User: How can a small helical binder hold a protein surface that mixes greasy side chains, charged groups and exposed loop backbone? The target is a GntR family transcriptional regulator from Bacillota.

Target sequence: MLFIDYHSRVPIYEQIKEQVIMLINTGVFKPGDRLPSIRNLSNELNINVNTIKRAFSELEHDGITFSAQGRGVFVSENPIGNKKVKSSALEGAKSILSSCKAKGVSKDEVVSLIDDIYSEDNSND

Starting minibinder, 71 residues: SMTHLEFNRRVMDALNSPGWKEEIEALFERYMREQAGDGEDAAEARAKYREILRARMIRFGLMRARRLAQQ

In silico complex, binder last:
């Protein structure tokens, strides 16, 4: 059950990836489950097949899904996508922090910012 | 019955309304009933879909915020 905003600046292939990951994380798609076929999604959503192929290819590259030739695309038994998502987020953070260091931001200032960021979710309604 | 493409369109249209949460909830209830029917098996399926909708509501709110920022 995917929802596409055809007027969004977010590319459609990215919307598909995000929603597949969300459905896996909420337990709607379980390890070993078969994803809807590319053809069925194309017909249901009126989206070009190549756009759906890109989204599925990127999910597979990230280890979230796997292909069985002639049988379809399936949720991995150990979807390492959470690990890859975390690794990608940490690489992005590392890049930003390297820039901060180059600009003279001290380690103590960075740690203080981290403490502020991680405390916000528990302090507010 | 409503196709998935039409359901998607109506959900996206509802995002423009101040009452979008209630409209989307009603659309989900209608769509789930049309797909699953009305028996006791369908009641369990509808309860599962309500949990999914609750989890997705933050995502719908983000989609609405992106649309409003682009106007």
């Amino acid at each position: 059950m995917l929802f596409i905003d055809y007027h969004s600046r977010v590319p459609i292939y990215e919307q598909i990836k995000e929603q597949v990951i969300m459905l896996i994380n909420t337990g709607v798609f379980k390890p070993g489950d078969r994803l809807p076929s590319i053809r069925n999604l194309s017909n249901e959503l009126n989206i070009n097949v190549n756009t759906i192929k890109r989204a599925f290819s990127e999910l597979e590259h990230d280890g979230i899904t796997f292909s069985a030739q002639g049988r379809g695309v399936f949720v991995s038994e150990n979807p390492i996508g959470n690990k890859k998502v975390k690794s990608s987020a940490l690489e992005g953070a590392k890049s930003i922090l390297s820039s901060c260091k180059a600009k003279g931001v001290s380690k103590d200032e960075v740690v203080s910012l981290i403490d502020d960021i991680y405390s916000e979710d528990n302090s507010n309604d | 019955s409503m196709t998935h493409l039409e359901f998607n369109r109506r959900v996206m249209d509802a995002l423009n309304s101040p009452g979008w949460k209630e409209e989307i909830e009603a659309l989900f209830e209608r769509y789930m009933r049309e797909q699953a029917g009305d028996g006791e098996d369908a009641a369990e399926a509808r309860a599962k879909y309500r949990e999914i909708l609750r989890a997705r509501m933050i995502r719908f709110g983000l989609m609405r915020a992106r649309r409003l920022a682009q106007q």

Advisor: It has to cover nonpolar surface while giving new partners to any polar groups it takes away from water. All structures and outcomes here are computed predictions, untested by experiment.

User: So if I introduce F7V and M12Y into the binder, does binding go down?

Advisor: Yes, predicted binding drops. Both substitutions sit in helix 1, but neither this variant nor the start can be placed reliably on the target, so contacts cannot explain why. The start is kept.

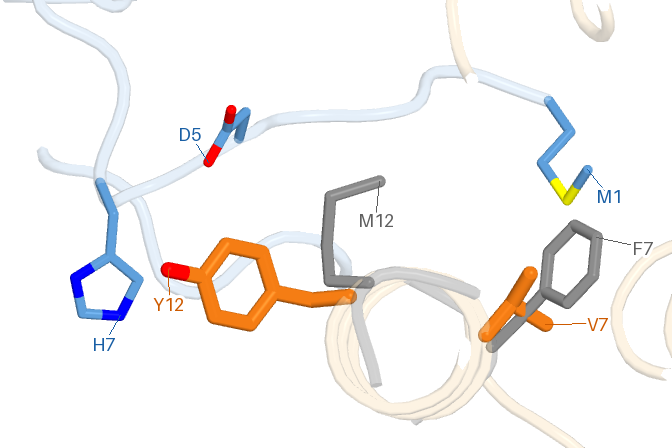
F7V and M12Y near target M1, D5 and H7, with the old binder laid onto the new pose, old side chains gray, new ones orange and target residues blue. Dashes in these pictures mark polar contacts in a single prediction; the description keeps to bonds found in a majority of the models.

User: Describe the binding consequence of R59E with Q70E.

Advisor: Improvement, as modelled. The binder now takes a definite position, with E59 in helix 3 resting against target Q19 and E70 grazing target R9. This round cannot separate their contributions, and both carry forward in the best design so far.

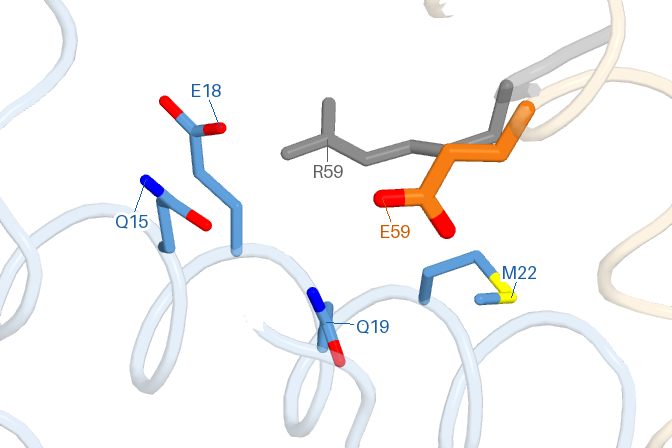
R59E with target Q15, E18, Q19 and M22.

User: What happens to binding if I add N8W and F28Y?

Advisor: It is predicted to fall sharply. Binder N8 in helix 1 and F28 in helix 2 both lie against target F3, and N8 also hydrogen-bonds to the backbone of target I4. The variant has no dependable placement. Tryptophan may be too bulky there, though either substitution could be responsible.

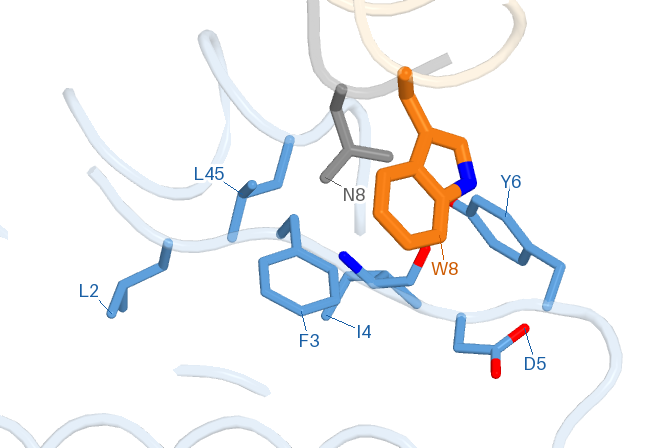
N8W with target F3, I4 and L45.

User: Would F28T hurt the binder's grip on the target?

Advisor: No, predicted binding holds steady. The small threonine loses the ring's contact with target F3, which this design apparently can spare. With nothing gained, F28 stays.

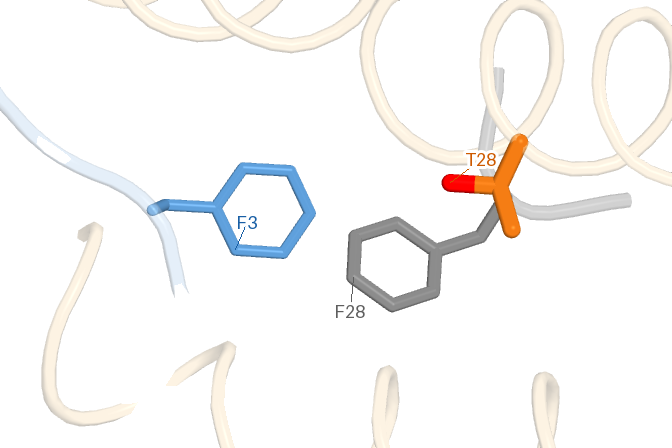
F28T with target F3.

User: Do N8M and R56N together make a better or a worse binder?

Advisor: A much worse one, by prediction. Binder R56 in helix 3 touches target F3, Q19 and M22 and hydrogen-bonds to Q19, while N8 bonds to the target backbone. With both replaced, no convincing binding arrangement emerges, and the pair is dropped.

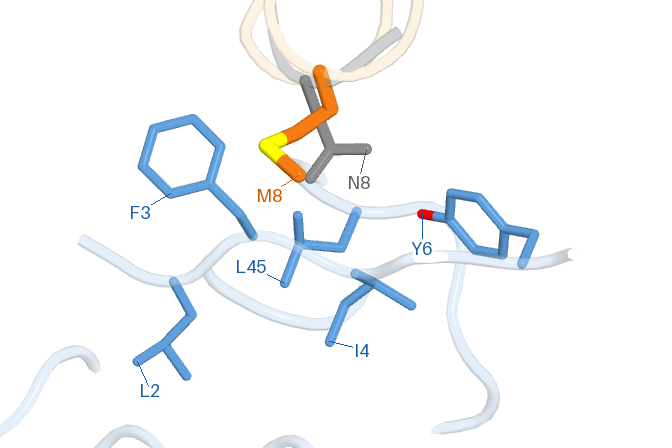
N8M near target F3, I4 and L45, with the variant laid onto the earlier design's pose.

User: With N8M alone, does the binder still hold on as well as before?

Advisor: No, it is expected to hold on less well than the best design so far. Its placement is again uncertain, plausibly because methionine cannot supply the amide's hydrogen bond to target I4. The steeper fall last round hints that R56N adds harm of its own.

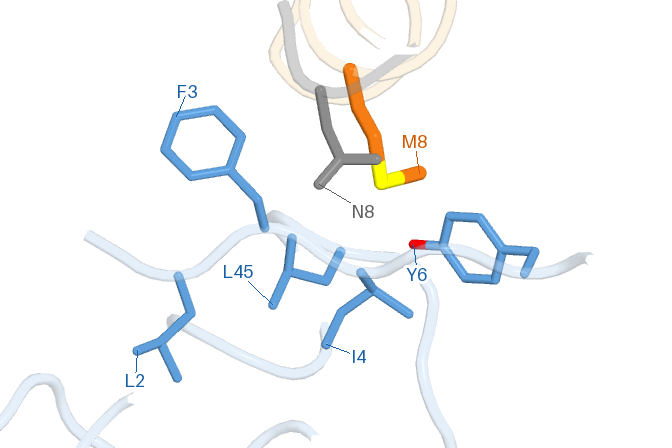
N8M laid onto the earlier design's pose, beside target L2, F3 and I4.

User: If I introduce M12R and E70Q, does binding go down?

Advisor: Yes, it drops steeply in the prediction. Binder M12 lies against target I4 and D5, and E70 brushes target R9, whereas the variant cannot be positioned reliably. Putting a charge in place of methionine may spoil the packing, but neither substitution is isolated. Both are discarded.

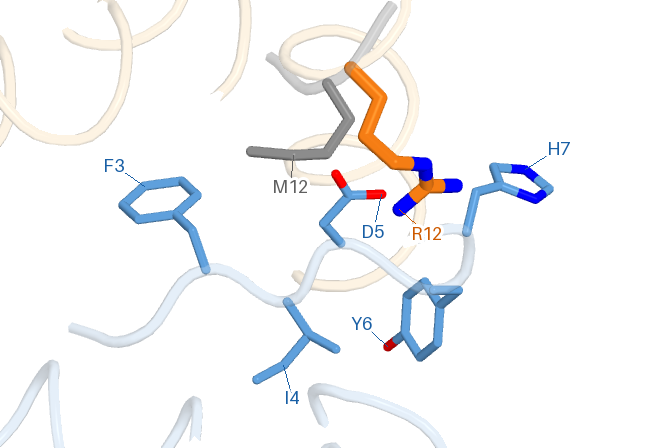
M12R near target I4 and D5, with the variant laid onto the earlier design's pose.

User: What is the binding consequence of E51A?

Advisor: None, as computed. Binder E51 in helix 3 only skims target V28 and K30, and alanine still skims V28, so there seems little to lose. E51 stays.

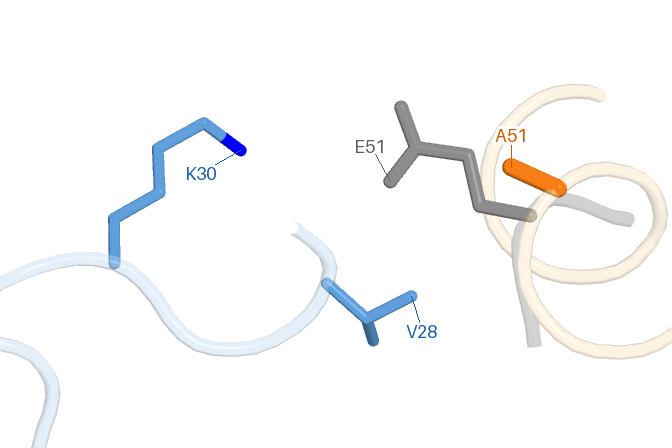
E51A with target V28 and K30.

User: What happens to binding in the R56Q variant?

Advisor: It is predicted to rise a great deal. Glutamine keeps the contacts with target F3 and M22 and the hydrogen bond to Q19, and adds one to the backbone of target M1. The shorter, neutral amide probably suits this partly nonpolar spot better than arginine, while asparagine might be too short. Elsewhere, binder E51 settles against target V28, and E59 comes near the similarly charged target E18. R56Q joins the best design so far.

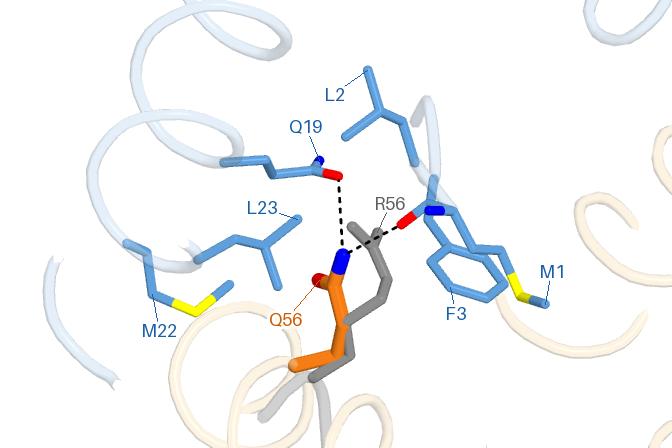
R56Q with target M1, F3, Q19 and M22.

User: Would F28E hurt the binder's grip?

Advisor: Yes, it would greatly weaken predicted binding. The contact with target F3 disappears, and a carboxylate is probably a poor neighbour for that ring. Helix 3 contacts change too: binder K48 loses its hydrogen bond to the backbone of target V28, and I52 replaces E51 against that valine. F28 stays.

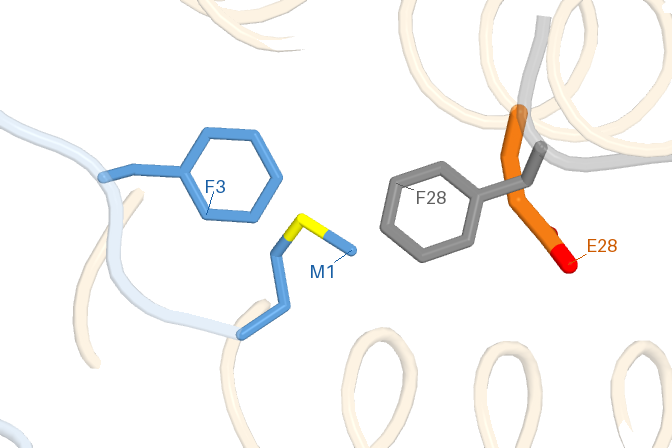
F28E with target M1 and F3.

User: With Q56 now in place, does N8M make a better or a worse binder?

Advisor: A far worse one, as modelled. N8 meets target F3 and the I4 backbone, whereas methionine again leaves the binder without a clear position. Q56 apparently cannot compensate.

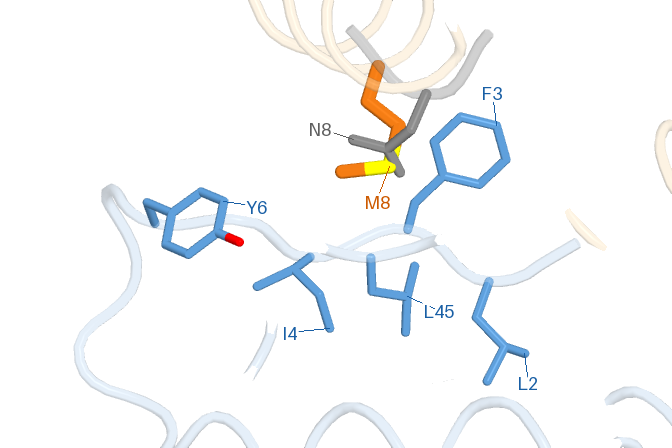
N8M with target F3, I4 and L45.

User: Does the N8Q variant still hold on as well as before?

Advisor: No, its predicted hold is much weaker. Glutamine still touches target F3 but bonds to the backbone of target L2 instead of I4, and binder E59 loses contact with target Q19. One extra methylene seems to put the amide out of register, so N8 stays.

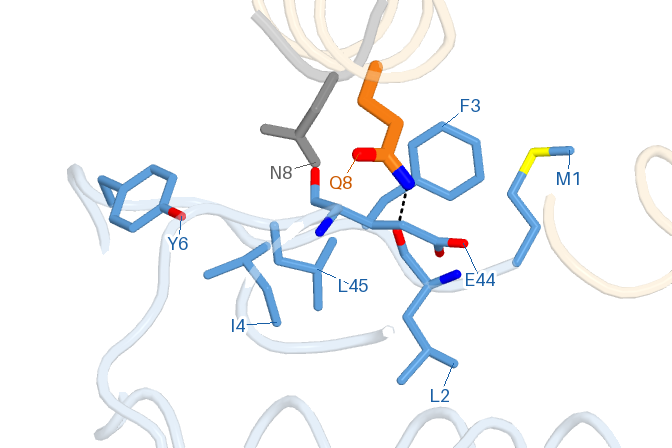
N8Q with target L2, F3 and I4.

User: So if I introduce F28M, does binding go down?

Advisor: Yes, computed binding drops. Methionine is nonpolar but makes no lasting target contact. Binder I52 gains contact with target V28, while the hydrogen bonds from binder K48 to target V28 and binder Q56 to target Q19 are lost. Since threonine is tolerated alongside R56, the ring may matter more once Q56 is present. It is retained.

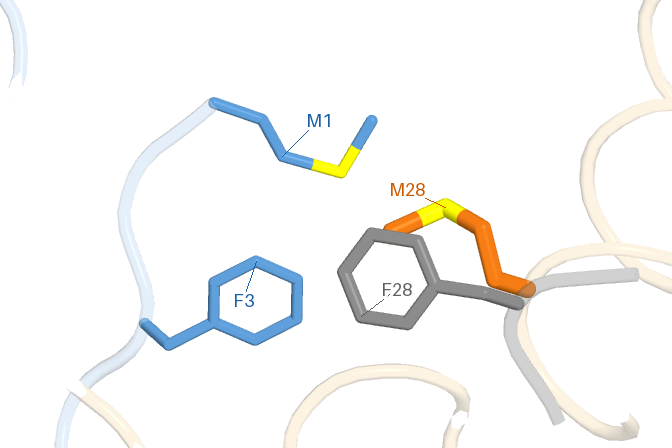
F28M with target M1 and F3.

User: Describe the consequence of N8D with M12E.

Advisor: Decline, and a large predicted one. The original residues cover target F3, I4 and D5, and the variant has no trustworthy placement. Aspartate lacks asparagine's side-chain hydrogen-bond donor, and both acids might repel target D5, but their effects cannot be separated. Neither is kept.

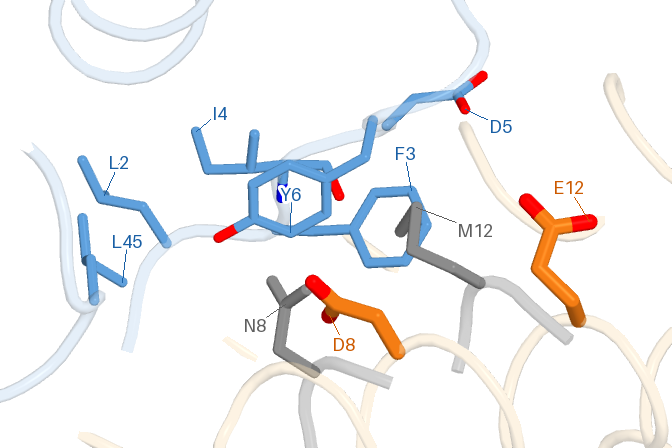
N8D and M12E with target F3, I4 and D5.

User: What happens to binding with R67F?

Advisor: It is expected to go down a long way. Binder R67 in helix 3 forms a salt bridge with target D5, whereas phenylalanine finds no regular partner. Binder R66 also loses its salt bridge to target E18, and E59 its contact with target Q19. That suggests R67 helps seat the whole helix, and it stays.

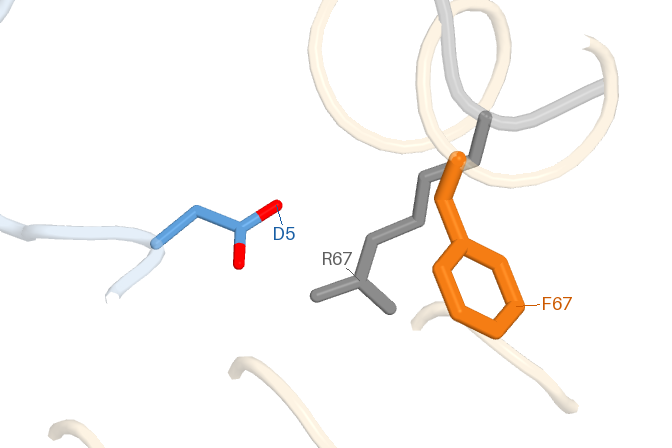
R67F with target D5.

User: Would F7L hurt the grip?

Advisor: No, modelled binding holds steady. Binder F7 touches target M1 and F3, and leucine keeps only F3, which seems sufficient. The substitution is not carried forward.

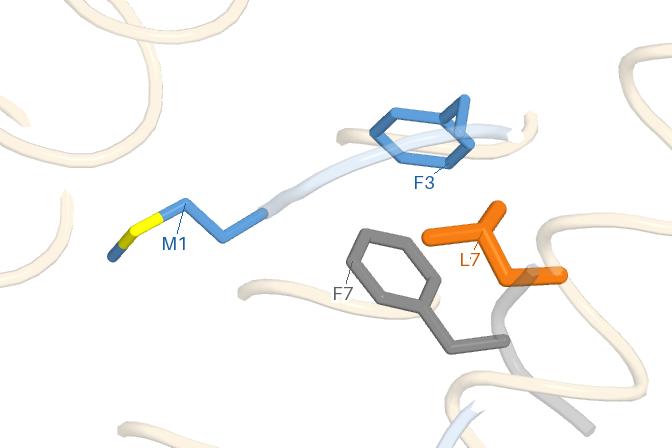
F7L with target M1 and F3.

User: Does E59Y turn this into a better or a worse binder?

Advisor: A better one, by prediction. Glutamate touches target Q19 but sits near the negative charge of target E18. Tyrosine hydrogen-bonds to E18 and lies across E18, Q19 and M22, so it probably both relieves repulsion and covers more surface. Binder L5 gains a backbone-to-backbone hydrogen bond with target E44, and binder M63 reaches target F3, although Q56 leaves target M22. E59Y enters the best design so far.

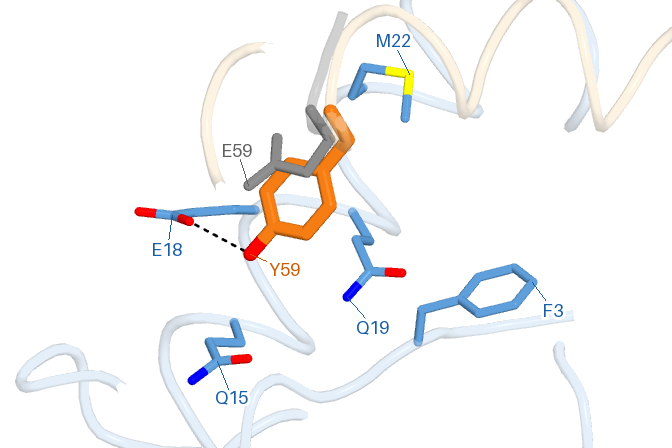
E59Y with target E18, Q19 and M22.

User: With A36S and E51A, does it still hold on as well as before?

Advisor: Yes, about as well in the prediction. Binder position 36 in helix 2 has no consistent target contact either way. A51 gives up a salt bridge to target K30 and most of the contact with target V28. Binder K48 loses its hydrogen bond to V28 but also its closeness to the positive K30, so the effects may offset each other. Neither substitution is kept.

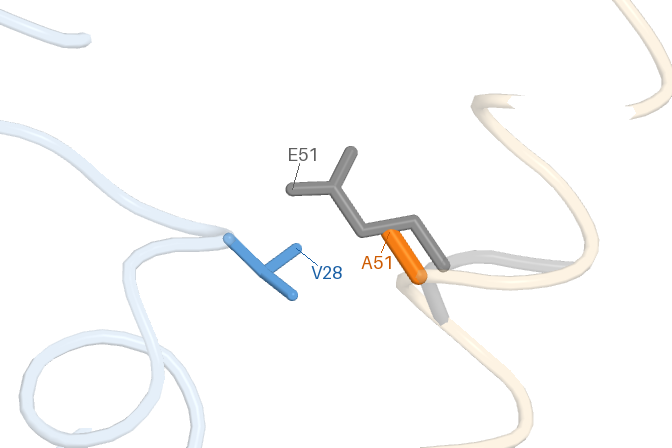
E51A near target V28, with the old binder laid onto the new pose.

User: Which design is best overall?

Advisor: The one carrying R56Q, R59Y and Q70E, predicted to bind far better than the start, with a confidently modelled interface.

Final sequence: SMTHLEFNRRVMDALNSPGWKEEIEALFERYMREQAGDGEDAAEARAKYREILRAQMIYFGLMRARRLAEQ

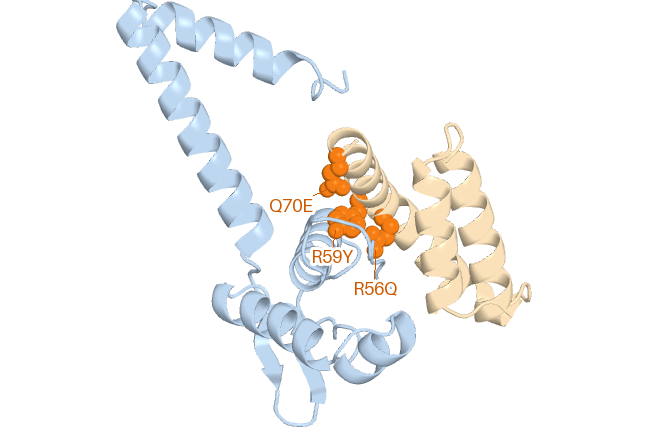
The final complex, with the target pale blue, the binder pale orange and side chains that differ from the start as orange spheres.

User: What does this target want from a binder?

Advisor: The predictions favor nonpolar side chains around target F3, supplied by binder F7, V11, F28, F60 and M63, with M12 against target I4 and D5. They also favor neutral amides of suitable length for the target's exposed backbone: binder N8 for target I4, and binder Q56 for target M1 as well as Q19. On helix 3 they favor tyrosine at 59 beside target E18 and arginine at 67 opposite target D5, with binder R66 pairing with E18.

Leucine at binder position 7 and alanine at 51 appear tolerated. The changes to avoid are replacing N8, even with glutamine, removing the F28 ring once Q56 is present, giving up the R67 salt bridge, and leaving an acid at 59 where tyrosine can sit.